The target was a protein of the SMI1 / KNR4 family.

Target sequence: MSYKDYKKAVELIEKNKEGLYKSDGASIEAINLAEEMLDLKFSKLYREFLLSFGALSFNGEEIFGIVSSEDLTIKGEPNGIWLTLKERESSNLPNNLIVIYNTGYSELLCLDYNNVNKENEPRVVLFVPGVDLEYQTYEVISDDLGSFLLDRVNFALGSNLGID

Starting minibinder: MDYEEARRLFFKDFKRKLRRALRRFLKMTGLSREAFLEALQKRMEYMKEVYYDEGDEDLEEYFEWRLKLLKEFVEEQ

Predicted structure:
């Protein structure tokens, strides 16, 4: 199910490439180093995303990842590796979370490696920086990266049609 | 889509997303609208620090503008 949604999202992106901005795909070496820096083993879908896109923007929807294989610490979004490390330091982001999306309204969406679906893919959960950890619910927003990417691509295609 | 229409859509979307974020915050924490504003102000100040290389006046102006809109939104609630 997760792989179906991911493939469908990629197909939609390929049919609408004029809205796509992405990094160069990450090298295997950069991905392995990012896993070491975060002390996490990336899932198959996130690894595939990083290899294919690095990080991407599709019609204004950004999914964070690796922006440069040569420097994983480049400051700023959409560098998800750097941002995850910064949020661990500044907001006590749990070590099982990888930040992949910023709503822009004090909400981060994260892959949760302690909350996986039936296909062993991390669910996408909510984290609110600046709220004490005891209040965090880690509300599930999406069943995995594949479903999340498809949702964002579909949203971007609807918004790009000039919907009021 | 011309520039003016794009800005109008941004404001409509901005308010909707902020209202949703406020509802989630209140439900999750049981705190106040004032606490939400404080958390968002601290977050925006942090993001300014994170995104700024020294002397980027355009980004500083953008963040101040967003902060002003946030304060107005919370006061209207």
């Amino acid at each position: 199910m997760s792989y179906k949604d991911y493939k469908k999202a990629v197909e939609l992106i390929e049919k609408n490439k004029e809205g796509l901005y992405k990094s160069d795909g990450a090298s295997i070496e950069a991905i392995n180093l990012a896993e070491e820096m975060l002390d996490l083993k990336f899932s198959k879908l996130y690894r595939e995303f990083l290899l294919s896109f690095g990080a991407l923007s599709f019609n204004g929807e950004e999914i964070f990842g690796i922006v440069s294989s040569e420097d994983l610490t480049i400051k700023g979004e959409p560098n998800g590796i750097w941002l995850t490390l910064k949020e661990r330091e500044s907001s006590n982001l749990p070590n099982n979370l990888i930040v992949i999306y910023n709503t822009g309204y004090s909400e981060l969406l994260c892959l949760d490696y302690n909350n996986v679906n039936k296909e062993n893919e991390p669910r996408v959960v909510l984290f609110v920086p600046g709220v004490d950890l005891e209040y965090q619910t880690y509300e599930v927003i999406s069943d995995d990266l594949g479903s999340f990417l498809l949702d964002r691509v579909n949203f971007a295609l609807g918004s790009n049609l000039g919907i009021d | 889509m011309d520039y003016e229409e794009a800005r109008r859509l941004f404001f409509k979307d901005f308010k909707r997303k902020l209202r949703r974020a406020l509802r989630r915050f209140l439900k999750m924490t049981g705190l106040s609208r004032e606490a939400f504003l404080e958390a968002l102000q601290k977050r925006m100040e942090y993001m300014k620090e994170v995104y700024y290389d020294e002397g980027d006046e355009d980004l500083e102006e953008y963040f101040e503008w967003r902060l002003k809109l946030l304060k107005e939104f919370v006061e209207e609630q």

Every structure and every change in binding here came from computer prediction, not from experiment.

## Trial 1: F25S and Y46D

With F25S in the binder's first helix and Y46D in its second, the design ranked lower than the start, which remained the working design. Two aromatic side chains had become small and polar, but neither version could be placed reliably on the target, so no contact explained the result.

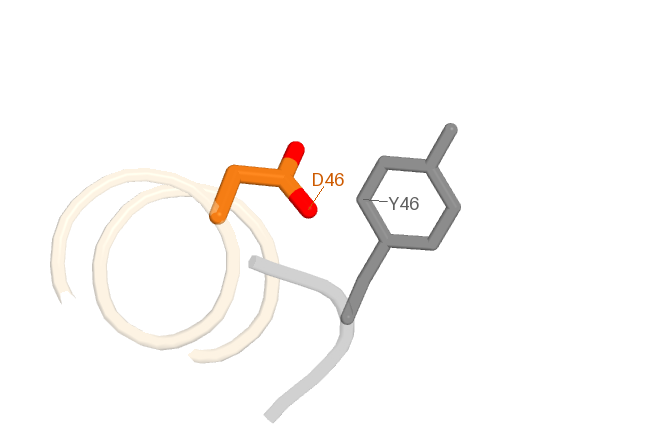
Y46D, with the old binder laid onto the new pose, the old side chain gray and the new orange; target residues, otherwise blue, were too distant to draw. Only one of the repeated predictions is pictured each time, with dashes for its possible hydrogen bonds; the text follows the consensus of the predictions, so the two can differ.

## Trial 2: D13K and K17E

Two charge reversals in helix 1, D13K and K17E, were predicted to improve binding and entered the working design. A definite pose now appeared. The binder's Lys13 formed a salt bridge with target Glu61 and lay against Phe155. Its Glu17 paired with target Arg152, hydrogen-bonded to the Ile163 backbone and touched Tyr105, Phe155 and Gly162. Matching opposite charges probably helped orient the helix, though neither mutation was tested alone.

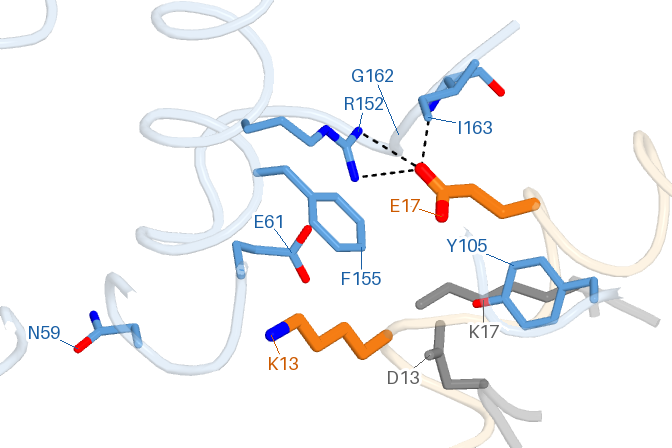
D13K and K17E, with target Glu61, Tyr105, Arg152 and Phe155.

## Trial 3: F14V, R43N and Y46K

The combination of F14V, R43N and Y46K ranked lower and was dropped. In helix 1, Val14 lacked the phenylalanine's contact with target Phe155. In helix 2, Asn43 lost the arginine's salt bridge to target Glu87. Lys46 took over that partner but gave up the tyrosine's hydrogen bond to target Ser90. Replacing the salt bridge apparently did not make up for the other losses.

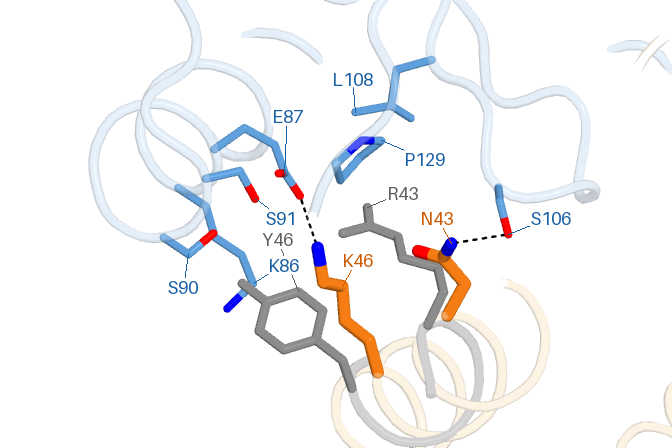
R43N and Y46K near target Glu87, Ser90, Ser106 and Pro129.

## Trial 4: E17N and R20Q

A variant carrying E17N and R20Q was predicted to bind worse. In the working design, both helix 1 residues hydrogen-bonded to the backbone of target Ile163, and Arg20 also rested against target Asp164. Neutral amides can form hydrogen bonds but not salt bridges, which may have mattered. The variant had no dependable pose in which to check.

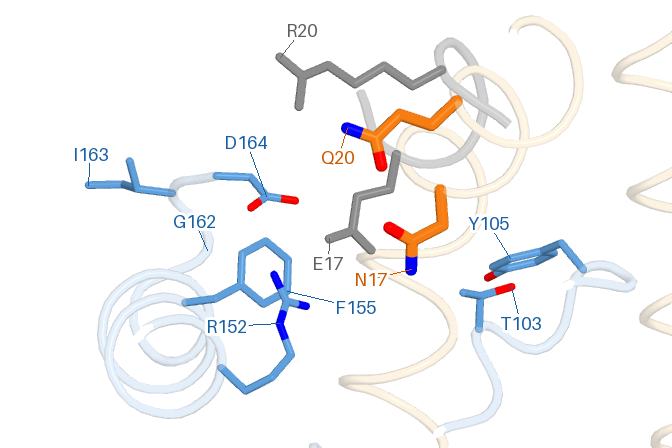
E17N and R20Q beside target Arg152, Ile163 and Asp164.

## Trial 5: R24A and E49R

Next came R24A and E49R, which ranked far lower and left the binder's placement uncertain. Arg24 in helix 1 had formed a salt bridge with target Glu107, whereas Glu49 in helix 2 had only grazed target Lys75. Losing that bridge and putting a positive charge near a lysine could both have contributed.

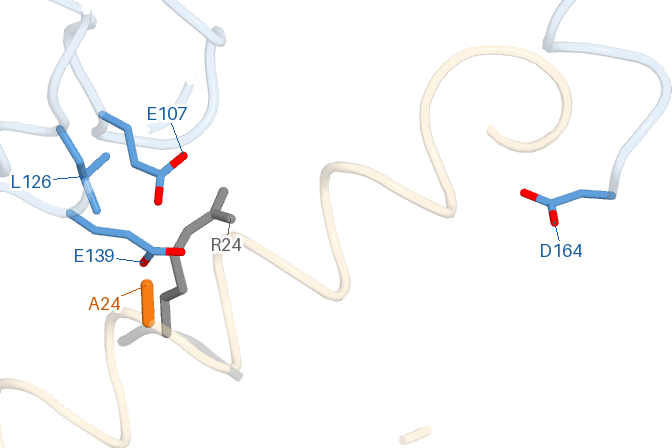
R24A with target Glu107, Leu126 and Glu139.

## Trial 6: M28V and R66E

Together, M28V and R66E were predicted to impair binding severely. Met28 in helix 1 had nestled against target Val128 and Tyr135, while Arg66 in helix 3 had hydrogen-bonded to the backbone of target Gly104. Valine has less reach, and glutamate cannot donate that bond, which may explain why no clear pose emerged.

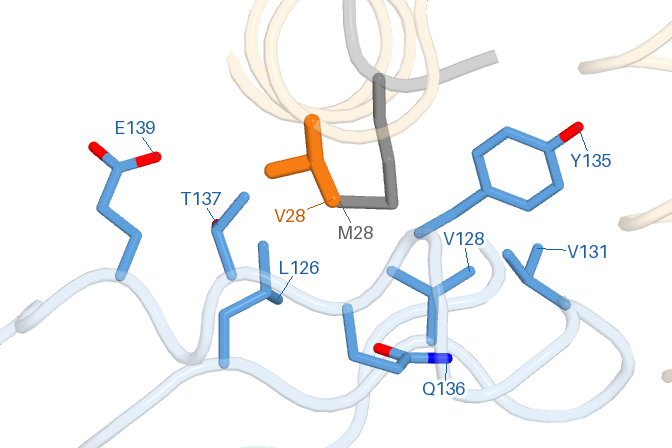
M28V near target Val128, Val131 and Tyr135.

## Trial 7: E17L, Y46P and M47Q

With E17L, Y46P and M47Q, the binder ranked far lower and no longer docked convincingly. Leucine could not reproduce Glu17's salt bridge to target Arg152. Proline removed the side chain bonded to target Ser90 and, having no backbone amide hydrogen, may have disturbed helix 2. The neighbouring Met47 had only brushed target Glu77 and Asn102.

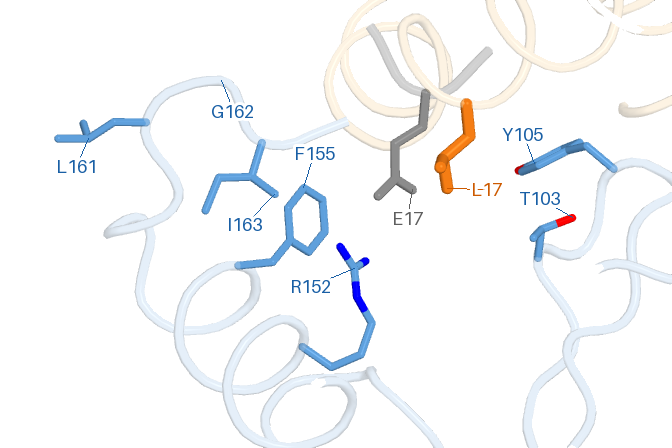
E17L among target Tyr105, Arg152, Phe155 and Ile163.

## Trial 8: R20S, Y46Q and Y51V

The mutations R20S, Y46Q and Y51V gave much worse predicted binding, with no trustworthy pose. Tyr51 in helix 2 had sat against target Glu77, Trp82 and Leu83 and hydrogen-bonded to Glu87. Valine offered neither a broad ring nor a hydroxyl. That was a plausible cost, but the binder side chains touching target Ile163 and Ser90 had changed too.

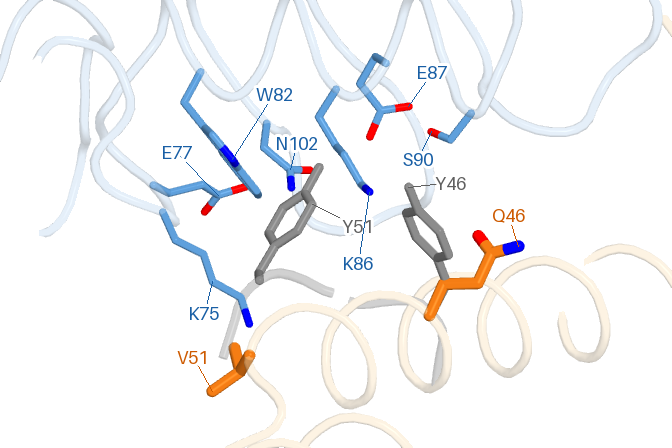
Y51V and Y46Q laid onto the earlier pose, with target Glu77, Trp82, Glu87 and Ser90.

## Trial 9: A21I and V50W

Enlarging two side chains through A21I and V50W lowered the ranking. Ile21 in helix 1 still touched target Tyr105 and added Glu107. Trp50 in helix 2 extended beyond target Trp82 and Lys86 to Leu83, Glu87 and Ser90. Meanwhile, binder Tyr46 lost its hydrogen bond to Ser90, and binder Glu17 its salt bridge. The extra bulk seemed to gain contacts at the expense of existing ones.

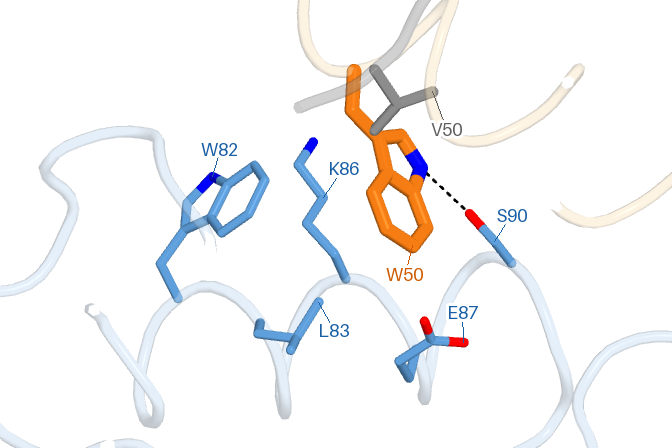
V50W against target Trp82, Leu83, Lys86, Glu87 and Ser90.

## Trial 10: E17N and R20N

Pairing E17N with R20N was predicted to weaken binding greatly. The charged binder residues beside target Arg152 and Asp164 were again neutralized, and the pose was again unresolved. Only position 20 differed from trial 4, hinting that the shorter asparagine suited this background even less than glutamine.

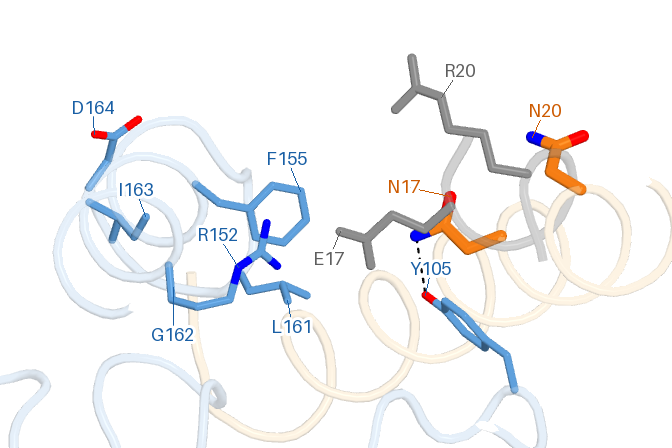
E17N and R20N with target Arg152, Ile163 and Asp164.

## Trial 11: A21N and V50Y

The design with A21N and V50Y ranked far lower. Binder Ala21 had lain against target Tyr105, and binder Val50 against target Trp82 and Lys86. Taken with trial 9, this suggested a preference for compact side chains at one or both sites, although the new residues could not be placed with confidence.

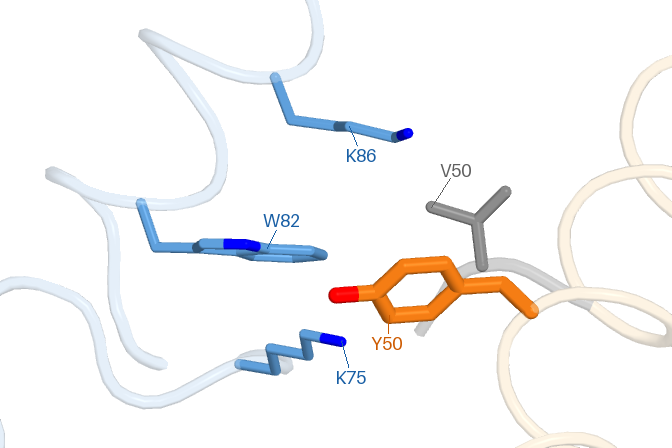
V50Y near target Lys75, Trp82 and Lys86.

## Trial 12: L40A and M44L

Two helix 2 mutations, L40A and M44L, were predicted to improve binding greatly and joined the working design. Binder Leu40 had leaned on target Tyr105 and Ser106, whereas alanine only skimmed Tyr105. One turn along, Leu44 now met that tyrosine, where methionine had made no consistent target contact.

The pair may have given the aromatic ring a better hydrophobic seat. Helix 1 adjusted too: Lys13 gained a hydrogen bond to target Tyr101, while Glu17 lost its salt bridge to target Arg152, so that bridge appeared dispensable.

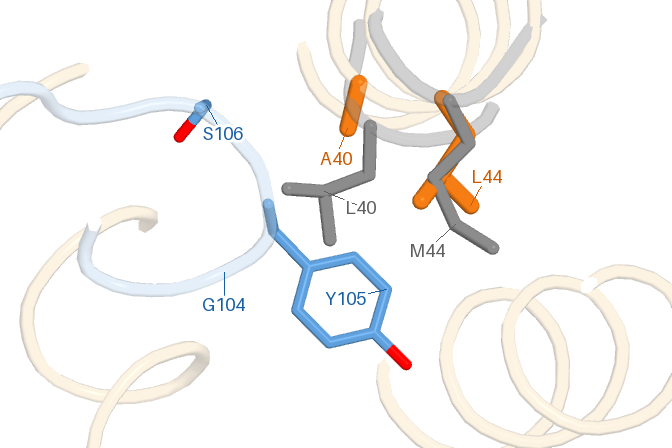
L40A and M44L around target Gly104, Tyr105 and Ser106.

## Trial 13: K12Y and V50N

Against this new working design, K12Y with V50N ranked far lower. Tyr12 in helix 1 reached target Ile163, where lysine had had no stable partner. Polar Asn50, however, lost the valine's contact with target Trp82 and scarcely reached Lys86. That hydrophobic loss may have mattered, but the binder adopted a different pose, making blame hard to assign.

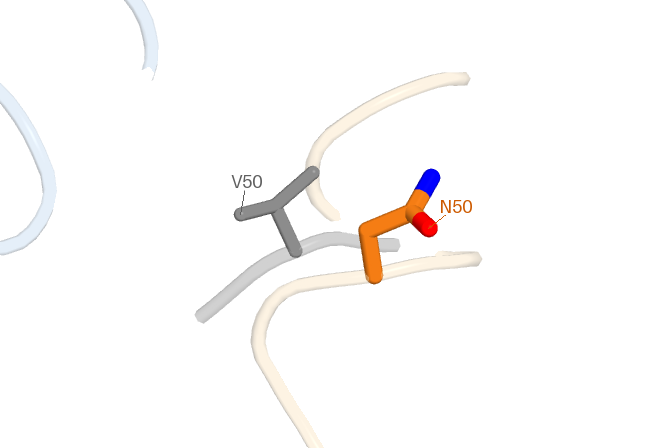
V50N, with the old binder laid onto the new pose and no target residue near enough to draw.

## Trial 14: L18F, Y46N and Y51R

Predicted binding fell sharply with L18F, Y46N and Y51R. The pose shifted, and position 18 in helix 1 left target Tyr105 for Tyr101, Thr103, Leu109 and Arg152. Binder Asn46 lost hold of target Ser90, while binder Arg51 formed a salt bridge with target Glu77 but abandoned Trp82, Leu83 and Glu87. The new contacts seemed a poor exchange for the old.

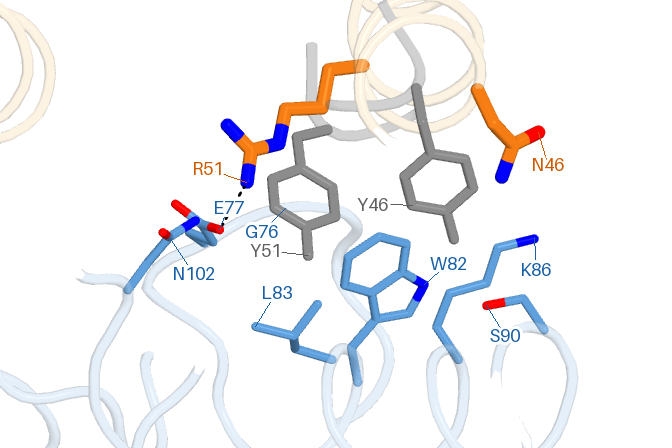
Y51R and Y46N with target Glu77, Trp82, Leu83 and Ser90.

## Trial 15: A21Y and Y51D

The binder bearing A21Y and Y51D was predicted to bind much worse. It sat differently, with position 21 touching target Ile141 instead of Glu107. Binder Asp51 still met target Trp82 and paired with Lys86, but lacked the tyrosine's other contacts. Added bulk at 21, the missing ring at 51, or both could have driven the rearrangement.

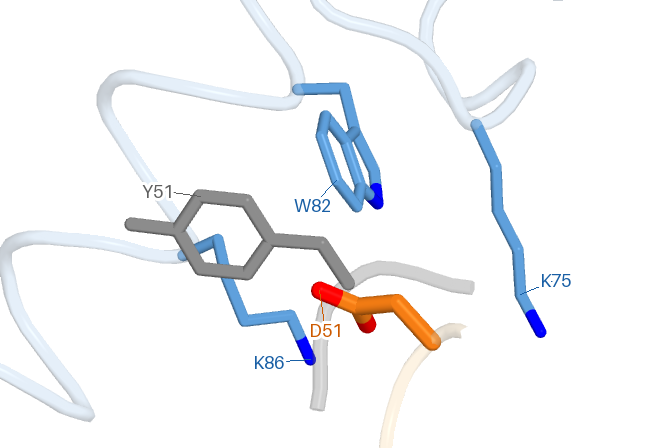
Y51D, with the old binder laid onto the new pose, beside target Lys75, Trp82 and Lys86.

## Trial 16: R24H and Y46T

Introducing R24H and Y46T sent the ranking far lower. Binder Arg24 had by now bridged two target glutamates, Glu107 and Glu139. Histidine, shorter and mostly neutral, merely rested against target Leu126 and Glu139. Binder Thr46 retained a hydroxyl but presumably lacked the reach to bond with target Ser90.

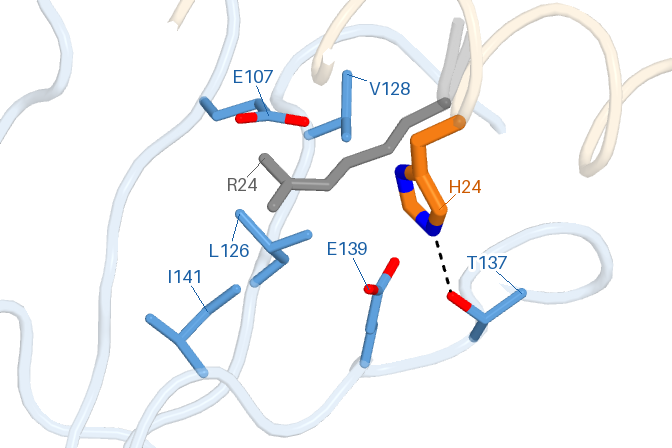
R24H among target Glu107, Leu126 and Glu139.

## Trial 17: L9Y, K12Y and R66K

With L9Y, K12Y and R66K, the binder ranked higher and became the working design. Two helix 1 positions that had lacked regular partners now engaged the target. Tyr9 lay against target Gly60, Glu61, Phe155 and Ala156 and hydrogen-bonded to Glu61, while Tyr12 met target Phe155 and Leu161. In helix 3, Lys66 preserved the backbone hydrogen bonds involving target Gly104 and Tyr105, losing one other bond to Tyr105.

Broader aromatic packing around Phe155 plausibly helped, but no mutation was isolated, and K12Y had also been part of the steep drop in trial 13.

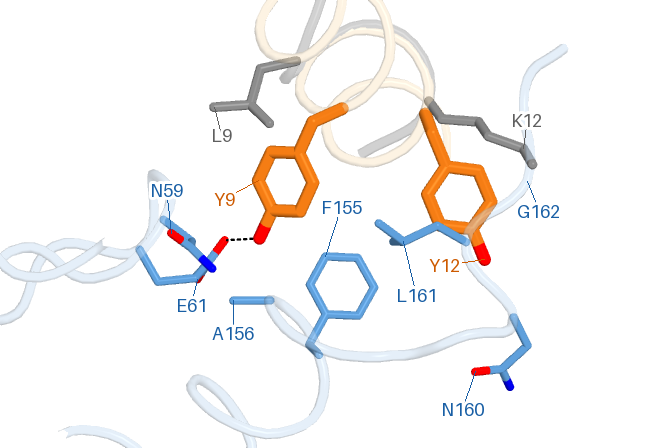
L9Y and K12Y with target Glu61, Phe155, Ala156 and Leu161.

## What the predictions favored

The design from trial 17 was the best overall and ranked far above the start. It carried L9Y, K12Y, D13K, K17E, L40A, M44L and R66K.

Final sequence: MDYEEARRYFFYKFKRELRRALRRFLKMTGLSREAFLEAAQKRLEYMKEVYYDEGDEDLEEYFEWKLKLLKEFVEEQ

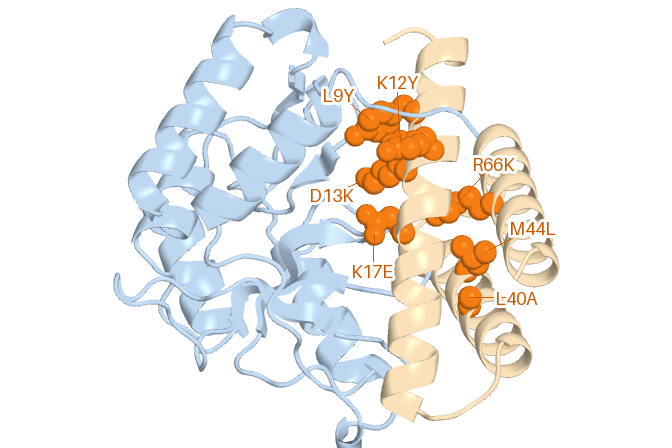
The final complex, with the target pale blue, the binder pale orange and the mutated side chains as orange spheres.

The predictions favored a hydrophobic cradle for target Tyr105, built from binder Phe14, Leu18, Leu44, Met47 and Leu70, with a small residue at 40 and a long hydrogen-bond donor at 66. On helix 1, they favored tyrosines at 9 and 12 beside target Phe155, and positive charges at 13 and 24 facing target glutamates. Glu17, Arg20 and Met28 were never replaced with a predicted gain.

On helix 2, the preferred arrangement had Arg43 paired with target Glu87, Tyr46 reaching target Ser90, and compact Val50 and aromatic Tyr51 against target Trp82.

Because mutations always came in groups, the cautions for individual positions remained inferences. The predictions argued against replacing the binder's tyrosines at 46 and 51, removing the charge at 24, enlarging position 21, or putting a bulky or polar residue at 50, even when the change brought new contacts.